# Reading an antibody interface on a thioredoxin family protein

The target is a thioredoxin family protein from Cytophagales, or possibly one domain of it. The site takes in a strand, the neighboring loops and two helical patches.

Target sequence: MKKASATQPNTALRSAQSAVLLIFFMPANLNTHPHRALLTALAESIQAQFGSHLRVLQIDEVENPDVMSSFGITETPTFVLVKQGVELWRQVGICTEKVLVSLIRQHLTDNK

The binder is an antibody Fv, which starts as: VH: QVQLQESGPGLVAPSQSLSITCTVSGFPLRYYPINWVRQPPGKGLEWLGMIASDGITEYNSALKSRLSISKDNSKSQVFLKMNSLHTDDTARYYCARQRGYGFAYWGQGTTVTVSS VL: DIVLTQSPASLSASVGETVTITCRASGNVKKLLAWYQQKQGKSPQLLVYYANSLADGVPSRFSGSGSGTQYSLKINSLQPDDFGSYYCQHQYTKPTFGGGTKLEIK

Predicted starting complex, target first:
Amino acid sequence: MKKASATQPNTALRSAQSAVLLIFFMPANLNTHPHRALLTALAESIQAQFGSHLRVLQIDEVENPDVMSSFGITETPTFVLVKQGVELWRQVGICTEKVLVSLIRQHLTDNK
Amino acid sequence: QVQLQESGPGLVAPSQSLSITCTVSGFPLRYYPINWVRQPPGKGLEWLGMIASDGITEYNSALKSRLSISKDNSKSQVFLKMNSLHTDDTARYYCARQRGYGFAYWGQGTTVTVSS
Amino acid sequence: DIVLTQSPASLSASVGETVTITCRASGNVKKLLAWYQQKQGKSPQLLVYYANSLADGVPSRFSGSGSGTQYSLKINSLQPDDFGSYYCQHQYTKPTFGGGTKLEIK
């Protein structure tokens, strides 16, 4: 799994039909480490389910403060779906994998 | 600040439907899931369901056939509907919002009594 | 669906005592477990999330612990304001609550 640079989006973010799920993580410390691991596992599961149709990026607020600010992220975790540079939806707070997959599929099936 | 407030009918007859409105303020409803929880008198808390930011819902399996959750983002309102009421549906009904991995914000709740 | 079993269902204790309430899950909830306090006539208030993280403003005499299927809430040096009901809740799948524990003054 690959972390995105705050200032240089991955080339896959710009492909015509690809979408990007940004997952904004809570800060890394001893209290958050187990919860970050759970969130990483969720990210990996989502990435596996969607294959090349979705790029899942983990955004660490300590390493990528400019990305946090650019998206106006004030609570973590937060999930943001972007396609061709346009934000399609976001959700603040965790939800079940089933609900998250459904939200993503709803937006990816619109292939116009 | 973050606030949630429930408004419901108070008294409802058996076999009728219950409708409760959760009005929120201090955050944009569009981006936040809202959960519904009820508590019968003298008993524990029971999760009823939730509506995700984008309108997708999940429900308590035992109640799914009778529940419907919807919202109007422009009015900052979430709606709970429960059909085919029984006296066992008498409870205090709450809406709640997450912060991180916990329901950090709750409304004061509204009591609904199901009685003839 | 994951079932949470709290014990004890009720507990009497004196001010100054230390008590422990347990919550057992029928499946692994991966530390996505919260604890709530509810005083009579009031809404629940979040005490602990992520199994062991204190919510803002919660006194350090409250502590949560556990992993997998076994979780606990410990309250050191009980104060008069601590009496009421306590609920565990998980959010690993559909969020469910334990049956509650009523903590009464002895």

Residues are numbered sequentially along each chain, without an antibody numbering scheme. Every structure and binding effect here comes from computation, with no measurement behind it. Each design is compared with the template, meaning the best design so far.

## CDR-H3 and CDR-L2

The first design has leucine in place of heavy-chain Gln98, which only grazes target Glu75, Gly93 and Ile94. The mutation is predicted to be neutral, so the template stays. Leucine brushes Glu75 and Ile94, probably too lightly for its hydrophobicity to pay off.

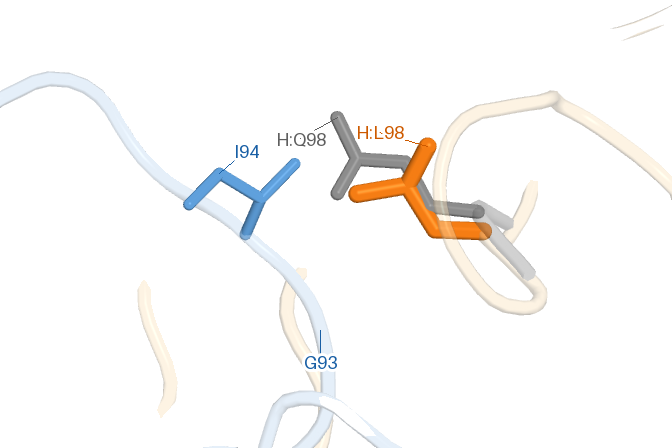
Leucine in place of heavy-chain Gln98 near target Gly93 and Ile94, with the old side chain gray, the new one orange and target residues blue. In every panel, a dashed line is a polar contact in that particular model; some don't hold up in repeat predictions, and the text doesn't count them.

Next comes phenylalanine in place of light-chain Tyr50, whose ring rests against target His35. This design is far superior by the score and becomes the template. The new ring contacts Pro34 and Leu38 as well as His35. Only a hydroxyl has gone, so a reasonable inference is that this largely nonpolar patch accommodates it poorly at the ring's tip.

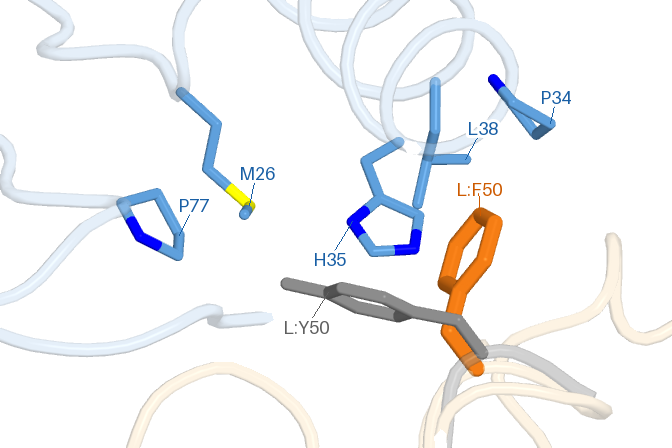
Phenylalanine in place of light-chain Tyr50, with target Pro34, His35 and Leu38.

## CDR-H2 and accompanying loop positions

Two heavy-chain mutations arrive together: arginine in place of Ser53 and glutamine in place of Arg99. Ser53 hydrogen-bonds to the backbone of target Arg90 and to Gln91, while Arg99 hardly reaches Glu75. The pair is predicted to be strongly deleterious, and no reliable binding pose emerges. A long, positive side chain near Arg90 could crowd the strand and break the serine's bonds, though neither mutation is isolated.

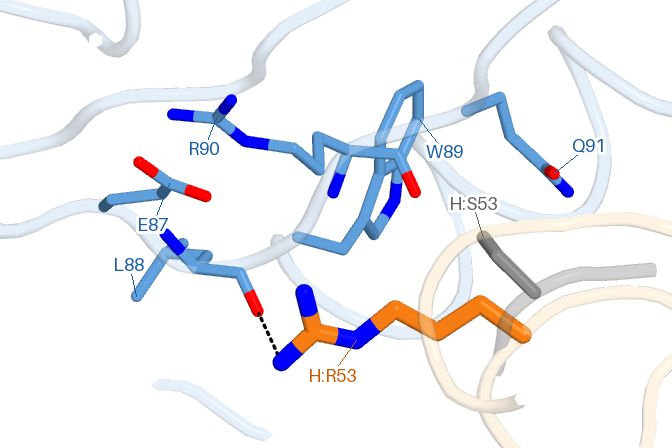
Arginine in place of heavy-chain Ser53, beside the target stretch from Glu87 to Gln91.

The following design has valine in place of heavy-chain Glu58, proline in place of heavy-chain Gly100, and tyrosine in place of light-chain Phe50. Glu58 skims target Thr96, Lys98 and Val99, Gly100 lies loosely between the Glu75 and Ile94 loops, and Phe50 sits on the His35 patch. By the score it is far inferior, with no dependable placement on the target. Restoring tyrosine undoes the earlier gain, and proline may distort CDR-H3, but their shares cannot be separated.

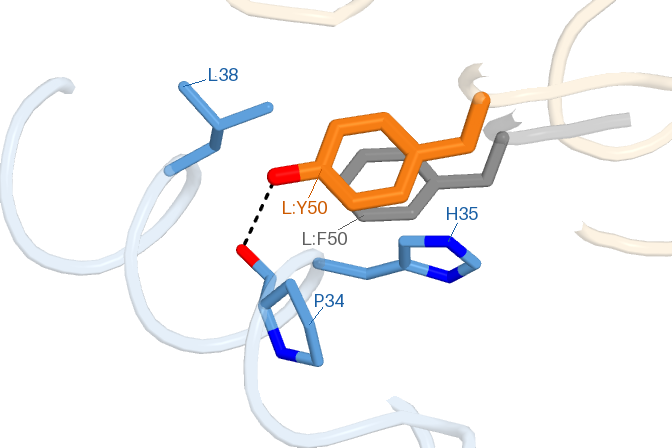
Tyrosine in place of light-chain Phe50, with target Pro34, His35 and Leu38.

Now take aspartate in place of heavy-chain Glu58, with histidine in place of light-chain Tyr92. Both old residues make glancing contact with target Thr96, and Glu58 also with Lys98 and Val99. The predicted effect is neutral, and neither is kept. Asp58 just reaches Lys98 and His92 still grazes Thr96, so there was apparently little to lose.

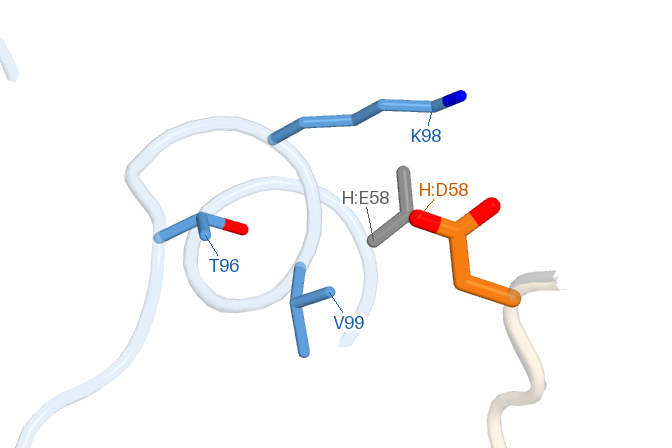
Aspartate in place of heavy-chain Glu58, near target Thr96, Lys98 and Val99.

Another pairing puts glutamine in place of heavy-chain Asp54 and proline in place of light-chain Lys94. Asp54 lies against target Leu103 and hydrogen-bonds to His107, whereas Lys94 has no stable target contact. Together they are predicted to be beneficial, and both enter the template.

Gln54 gives up the His107 bond and packs against Trp89 and Leu103, while Pro94 stays off the target. Some packing also disappears: heavy-chain Ala52 on Leu103, heavy-chain Tyr101 on His35, and light-chain Phe50 on Pro34. Removing a charge beside hydrophobic residues may help, or proline may stiffen CDR-L3; neither can claim the gain alone.

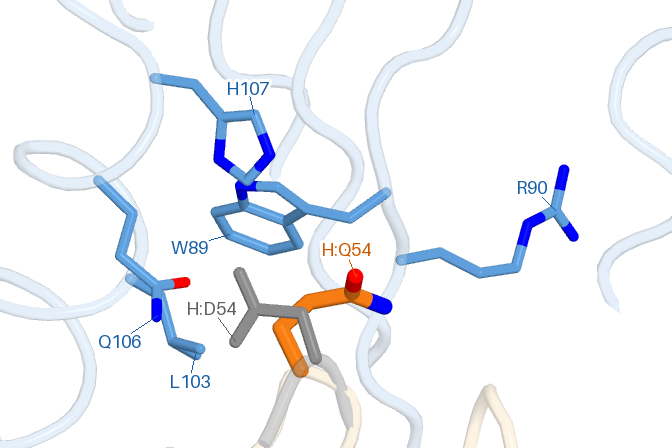
Glutamine in place of heavy-chain Asp54, with target Trp89, Leu103 and His107.

## CDR-L2 and CDR-H1

Light-chain Ser53 lies at the fringe, just reaching target Asn31. With threonine in place of Ser53, the design is level with the template by the score and is not adopted. Threonine makes the same faint contact, and heavy-chain Tyr101 gains packing on Thr76. An extra methyl at this edge seems to matter little.

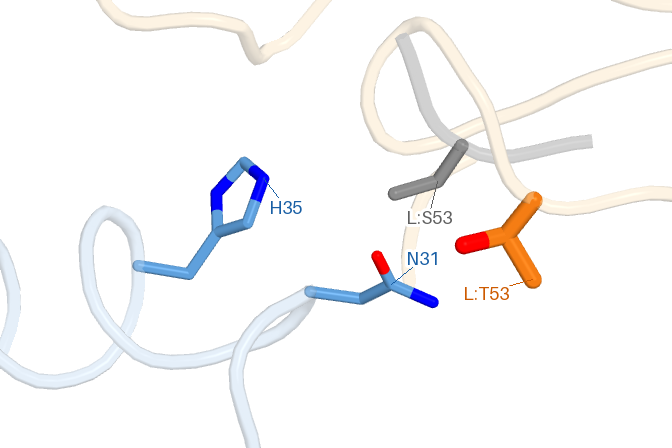
Threonine in place of light-chain Ser53, near target Asn31 and His35.

What about threonine in place of light-chain Phe50, which in this template leans on target His35? The prediction is neutral, and phenylalanine stays. Thr50 keeps the His35 packing and adds a hydrogen bond to it through its own backbone. An aromatic ring therefore looks optional, and a hydroxyl on a short side chain is tolerated.

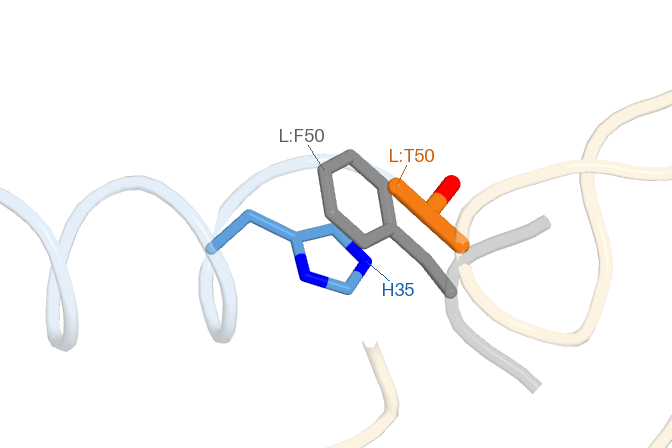
Threonine in place of light-chain Phe50, beside target His35.

Heavy-chain Tyr31 packs against target Arg90 and makes a backbone-to-backbone hydrogen bond with Val92. Serine in place of Tyr31 is predicted to be neutral, leaving the template as it is. Both interactions survive, suggesting that this position works mostly through its main chain.

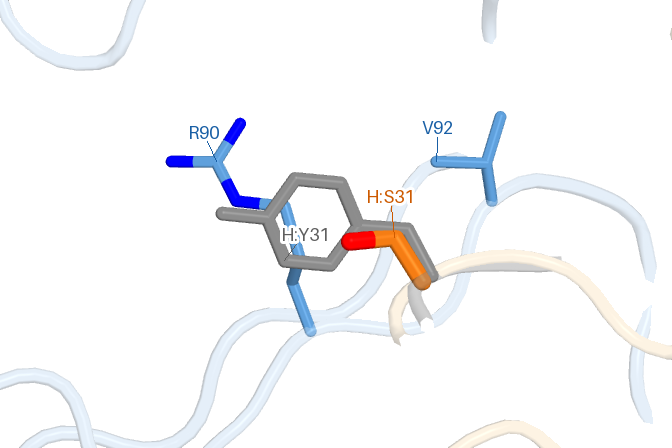
Serine in place of heavy-chain Tyr31, with target Arg90 and Val92.

## The Leu103 helix, the strand and the periphery

This design combines glutamine in place of heavy-chain Ile56, lysine in place of heavy-chain Arg99, and serine in place of light-chain Lys31. Ile56 packs along target Ser102, Leu103 and Gln106; Arg99 only brushes Glu75, and Lys31 only brushes His35. The result is superior by the score, and all three are carried forward.

Gln56 keeps the Ser102 and Leu103 packing and hydrogen-bonds to Gln106. Lys99 stays marginal, and Ser31 has no lasting contact. Elsewhere in the heavy chain, Glu58 gains packing and a hydrogen bond at Thr96, Gln98 settles against Gly93, and Gly100 loses its backbone bond with Ile94. The gain could reflect a small resettling of the interface, and cannot be assigned to one mutation.

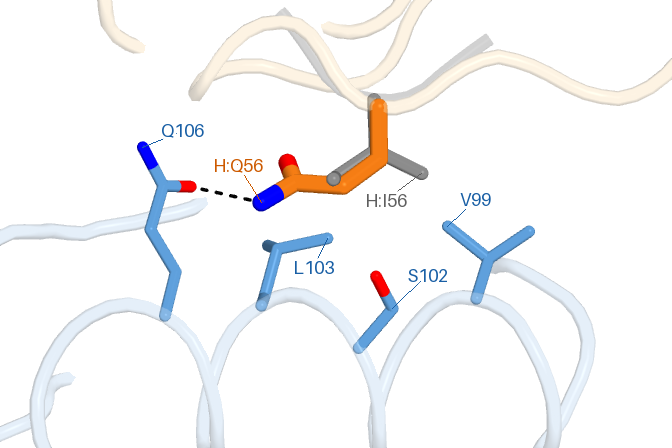
Glutamine in place of heavy-chain Ile56, with target Ser102, Leu103 and Gln106.

Glycine in place of heavy-chain Ser53 removes the side chain that sits against target Gln91 and bonds to it and to the Arg90 backbone. On its own this is predicted to be deleterious, and serine stays. Only the bond from the binder's backbone to Gln91 remains. The small hydroxyl probably fastens CDR-H2 to the strand, and glycine may also loosen the loop.

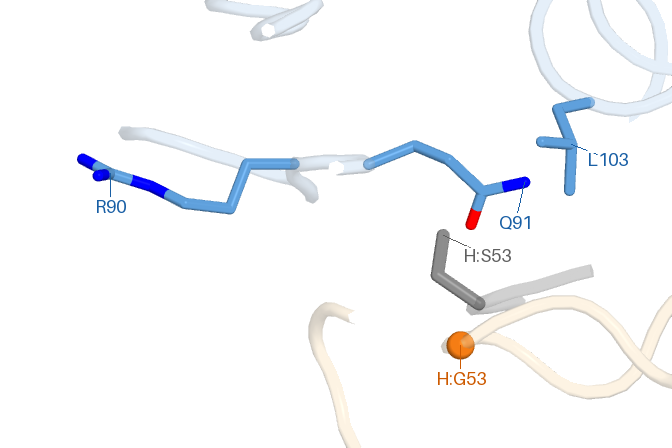
Glycine in place of heavy-chain Ser53, with target Arg90, Gln91 and Leu103.

Light-chain Thr93 has only a passing contact with target Thr96. Serine in place of Thr93 comes out neutral in the prediction and is set aside. The light contact persists, so the methyl seems dispensable. Heavy-chain Tyr32 loses its hydrogen bond to Glu75 without evident cost.

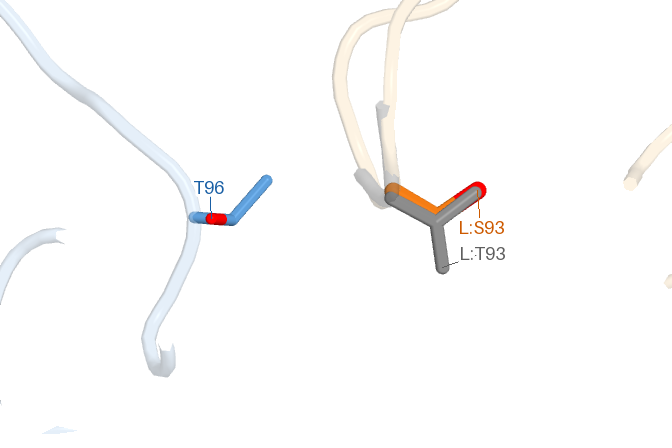
Serine in place of light-chain Thr93, near target Thr96.

Back on the heavy chain, alanine goes in place of Gln54, which touches target Trp89 and Leu103, and isoleucine in place of Gln56, which touches Ser102 and Leu103 and bonds to Gln106. By the score this is neither superior nor inferior, so the template stands.

Ala54 retains Trp89, and Ile56 retains Ser102 and Leu103 without the Gln106 bond. The heavy-chain Glu58 contacts with Thr96 and Gln98 packing on Gly93 vanish, while Gly100 regains its Ile94 bond. Neither glutamine appears essential. If position 54 contributed earlier, shedding aspartate may have mattered more than gaining glutamine.

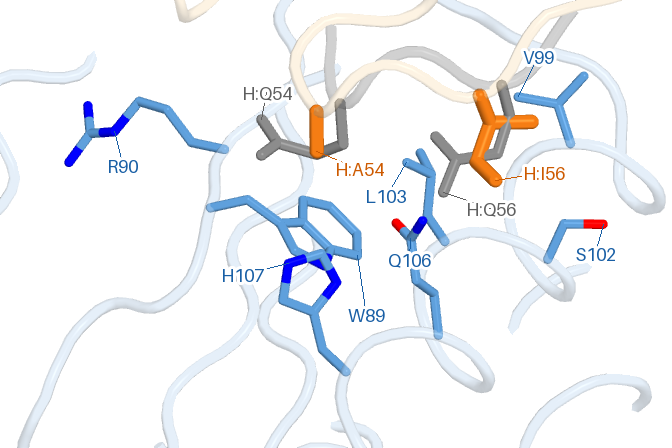
Alanine in place of heavy-chain Gln54 and isoleucine in place of heavy-chain Gln56, with target Trp89, Ser102, Leu103 and Gln106.

## CDR-L3 and the heavy-chain face

Next is isoleucine in place of light-chain Pro95, which makes no consistent contact with the target. It is predicted to be neutral and is not retained. Isoleucine stays clear of the target too. In the heavy chain, Gly100 recovers its Ile94 bond while Tyr32 loses its Glu75 bond and Glu58 its hold on Thr96, changes that may offset one another.

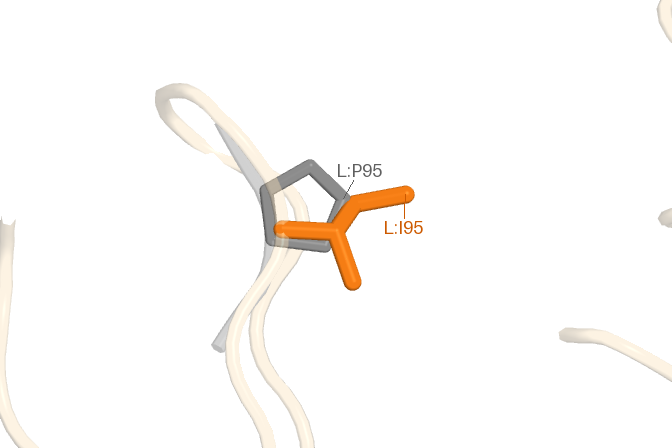
Isoleucine in place of light-chain Pro95, with no target residue close enough to draw.

On the heavy chain, one design has serine in place of Tyr32, lysine in place of Met50, and tyrosine in place of Ser53. Tyr32 bonds to target Glu75 and covers Val92, Met50 packs against Val99, and Ser53 bonds to Arg90 and Gln91. The combination is far inferior by the score, and the model finds no convincing pose. Lost packing, a charge against valine and a bulky ring against the strand are all plausible causes.

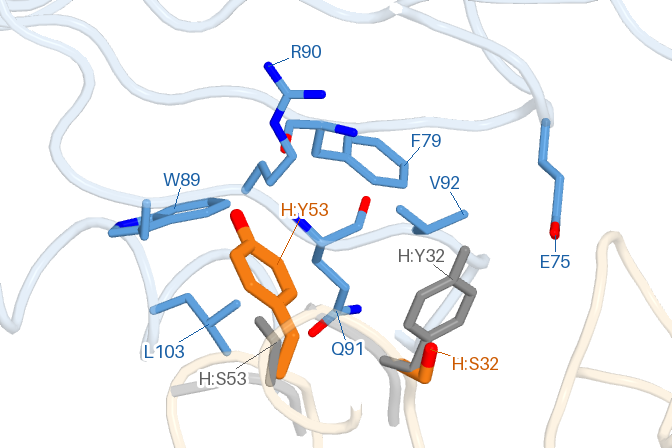
Tyrosine in place of heavy-chain Ser53 and serine in place of heavy-chain Tyr32, laid onto the earlier design's pose, with target Glu75, Arg90, Gln91 and Val92.

## The His35 patch and the Ile94 loop

Light-chain Phe50 now contacts target Pro34, His35 and Leu38. With leucine in place of Phe50, the predicted effect is neutral and the template is unchanged. Leucine holds only His35, and heavy-chain Gln98 loses its packing on Ile94. Since leucine and threonine both match phenylalanine, avoiding tyrosine's far-reaching hydroxyl explains this position better than broad packing does.

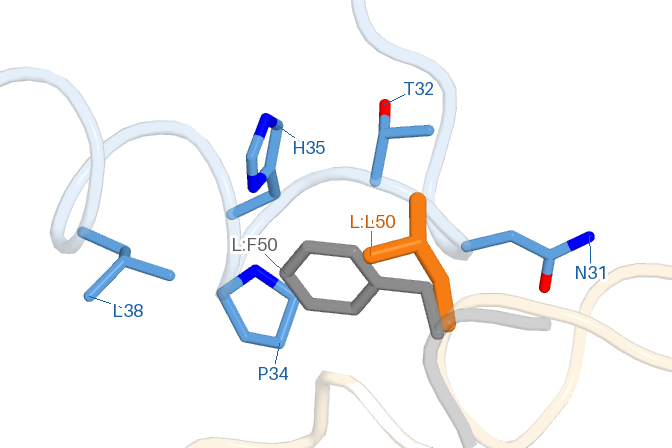
Leucine in place of light-chain Phe50, with target Pro34, His35 and Leu38.

Then come isoleucine in place of heavy-chain Gln56, which lies on target Ser102 and Leu103 and bonds to Gln106, and leucine in place of heavy-chain Gln98, which lies on Gly93 and Ile94 and bonds to the Ile94 backbone. The design ties with the template by the score and is not taken up.

Both replacements keep the packing but lose those hydrogen bonds. Heavy-chain Gly100 and light-chain Gln91 gain contacts with Ile94, while heavy-chain Tyr32 loses its Glu75 bond and Glu58 its Thr96 contacts. Packing seems to suffice at both positions.

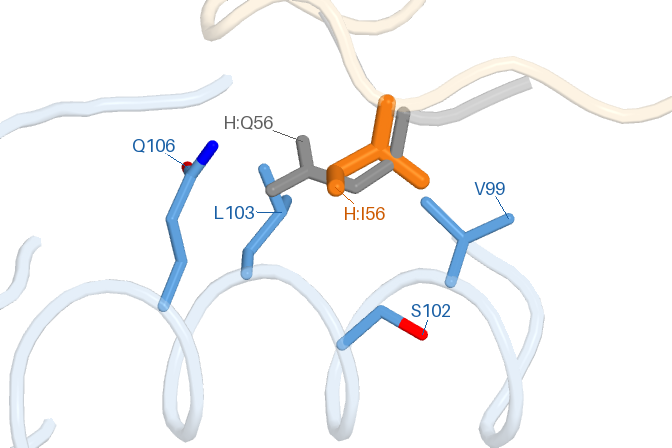
Isoleucine in place of heavy-chain Gln56, with target Val99, Ser102, Leu103 and Gln106.

## What this target wants from a binder

The best design is far superior to the start by the score, with a confidently modelled interface. It carries heavy-chain Gln54, Gln56 and Lys99, and light-chain Ser31, Phe50 and Pro94.

Final sequence: VH: QVQLQESGPGLVAPSQSLSITCTVSGFPLRYYPINWVRQPPGKGLEWLGMIASQGQTEYNSALKSRLSISKDNSKSQVFLKMNSLHTDDTARYYCARQKGYGFAYWGQGTTVTVSS VL: DIVLTQSPASLSASVGETVTITCRASGNVKSLLAWYQQKQGKSPQLLVYFANSLADGVPSRFSGSGSGTQYSLKINSLQPDDFGSYYCQHQYTPPTFGGGTKLEIK

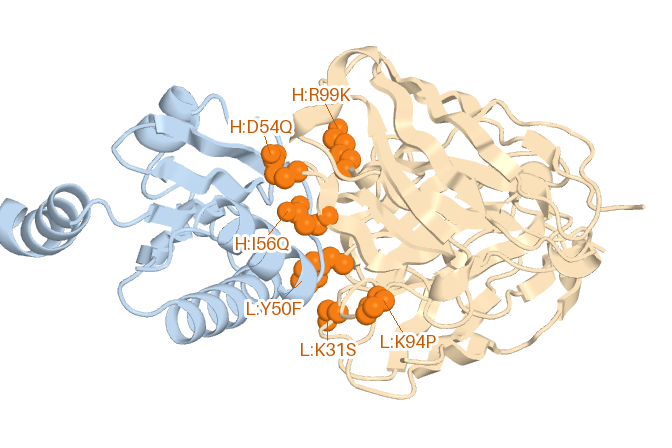
The final complex, with the target pale blue, the binder pale orange and side chains that differ from the start as orange spheres.

Along the target strand, the predictions favor serine at heavy-chain 53, bonding to Arg90 and Gln91, and a backbone at heavy-chain 31 that pairs with Val92. At the His35 patch, they favor phenylalanine at light-chain 50, with leucine or threonine doing about as well. Uncharged side chains at heavy-chain 54 and 56 suit Trp89 and the Leu103 helix, and their hydrogen bonds appear optional.

The modelled interface also rests on heavy-chain Arg97 forming a salt bridge with Glu75, heavy-chain Tyr101 on Pro77 and Ile94, and light-chain Lys30 and Leu32 on Leu38, none of which is varied here. Heavy-chain Tyr32 and Met50 cover Val92 and Val99, but are never tested singly.

The predictions argue against tyrosine at light-chain 50 and glycine at heavy-chain 53. Bulky residues at heavy-chain 53, proline at heavy-chain 100 and lysine at heavy-chain 50 also deserve caution, although that evidence comes only from combined mutations.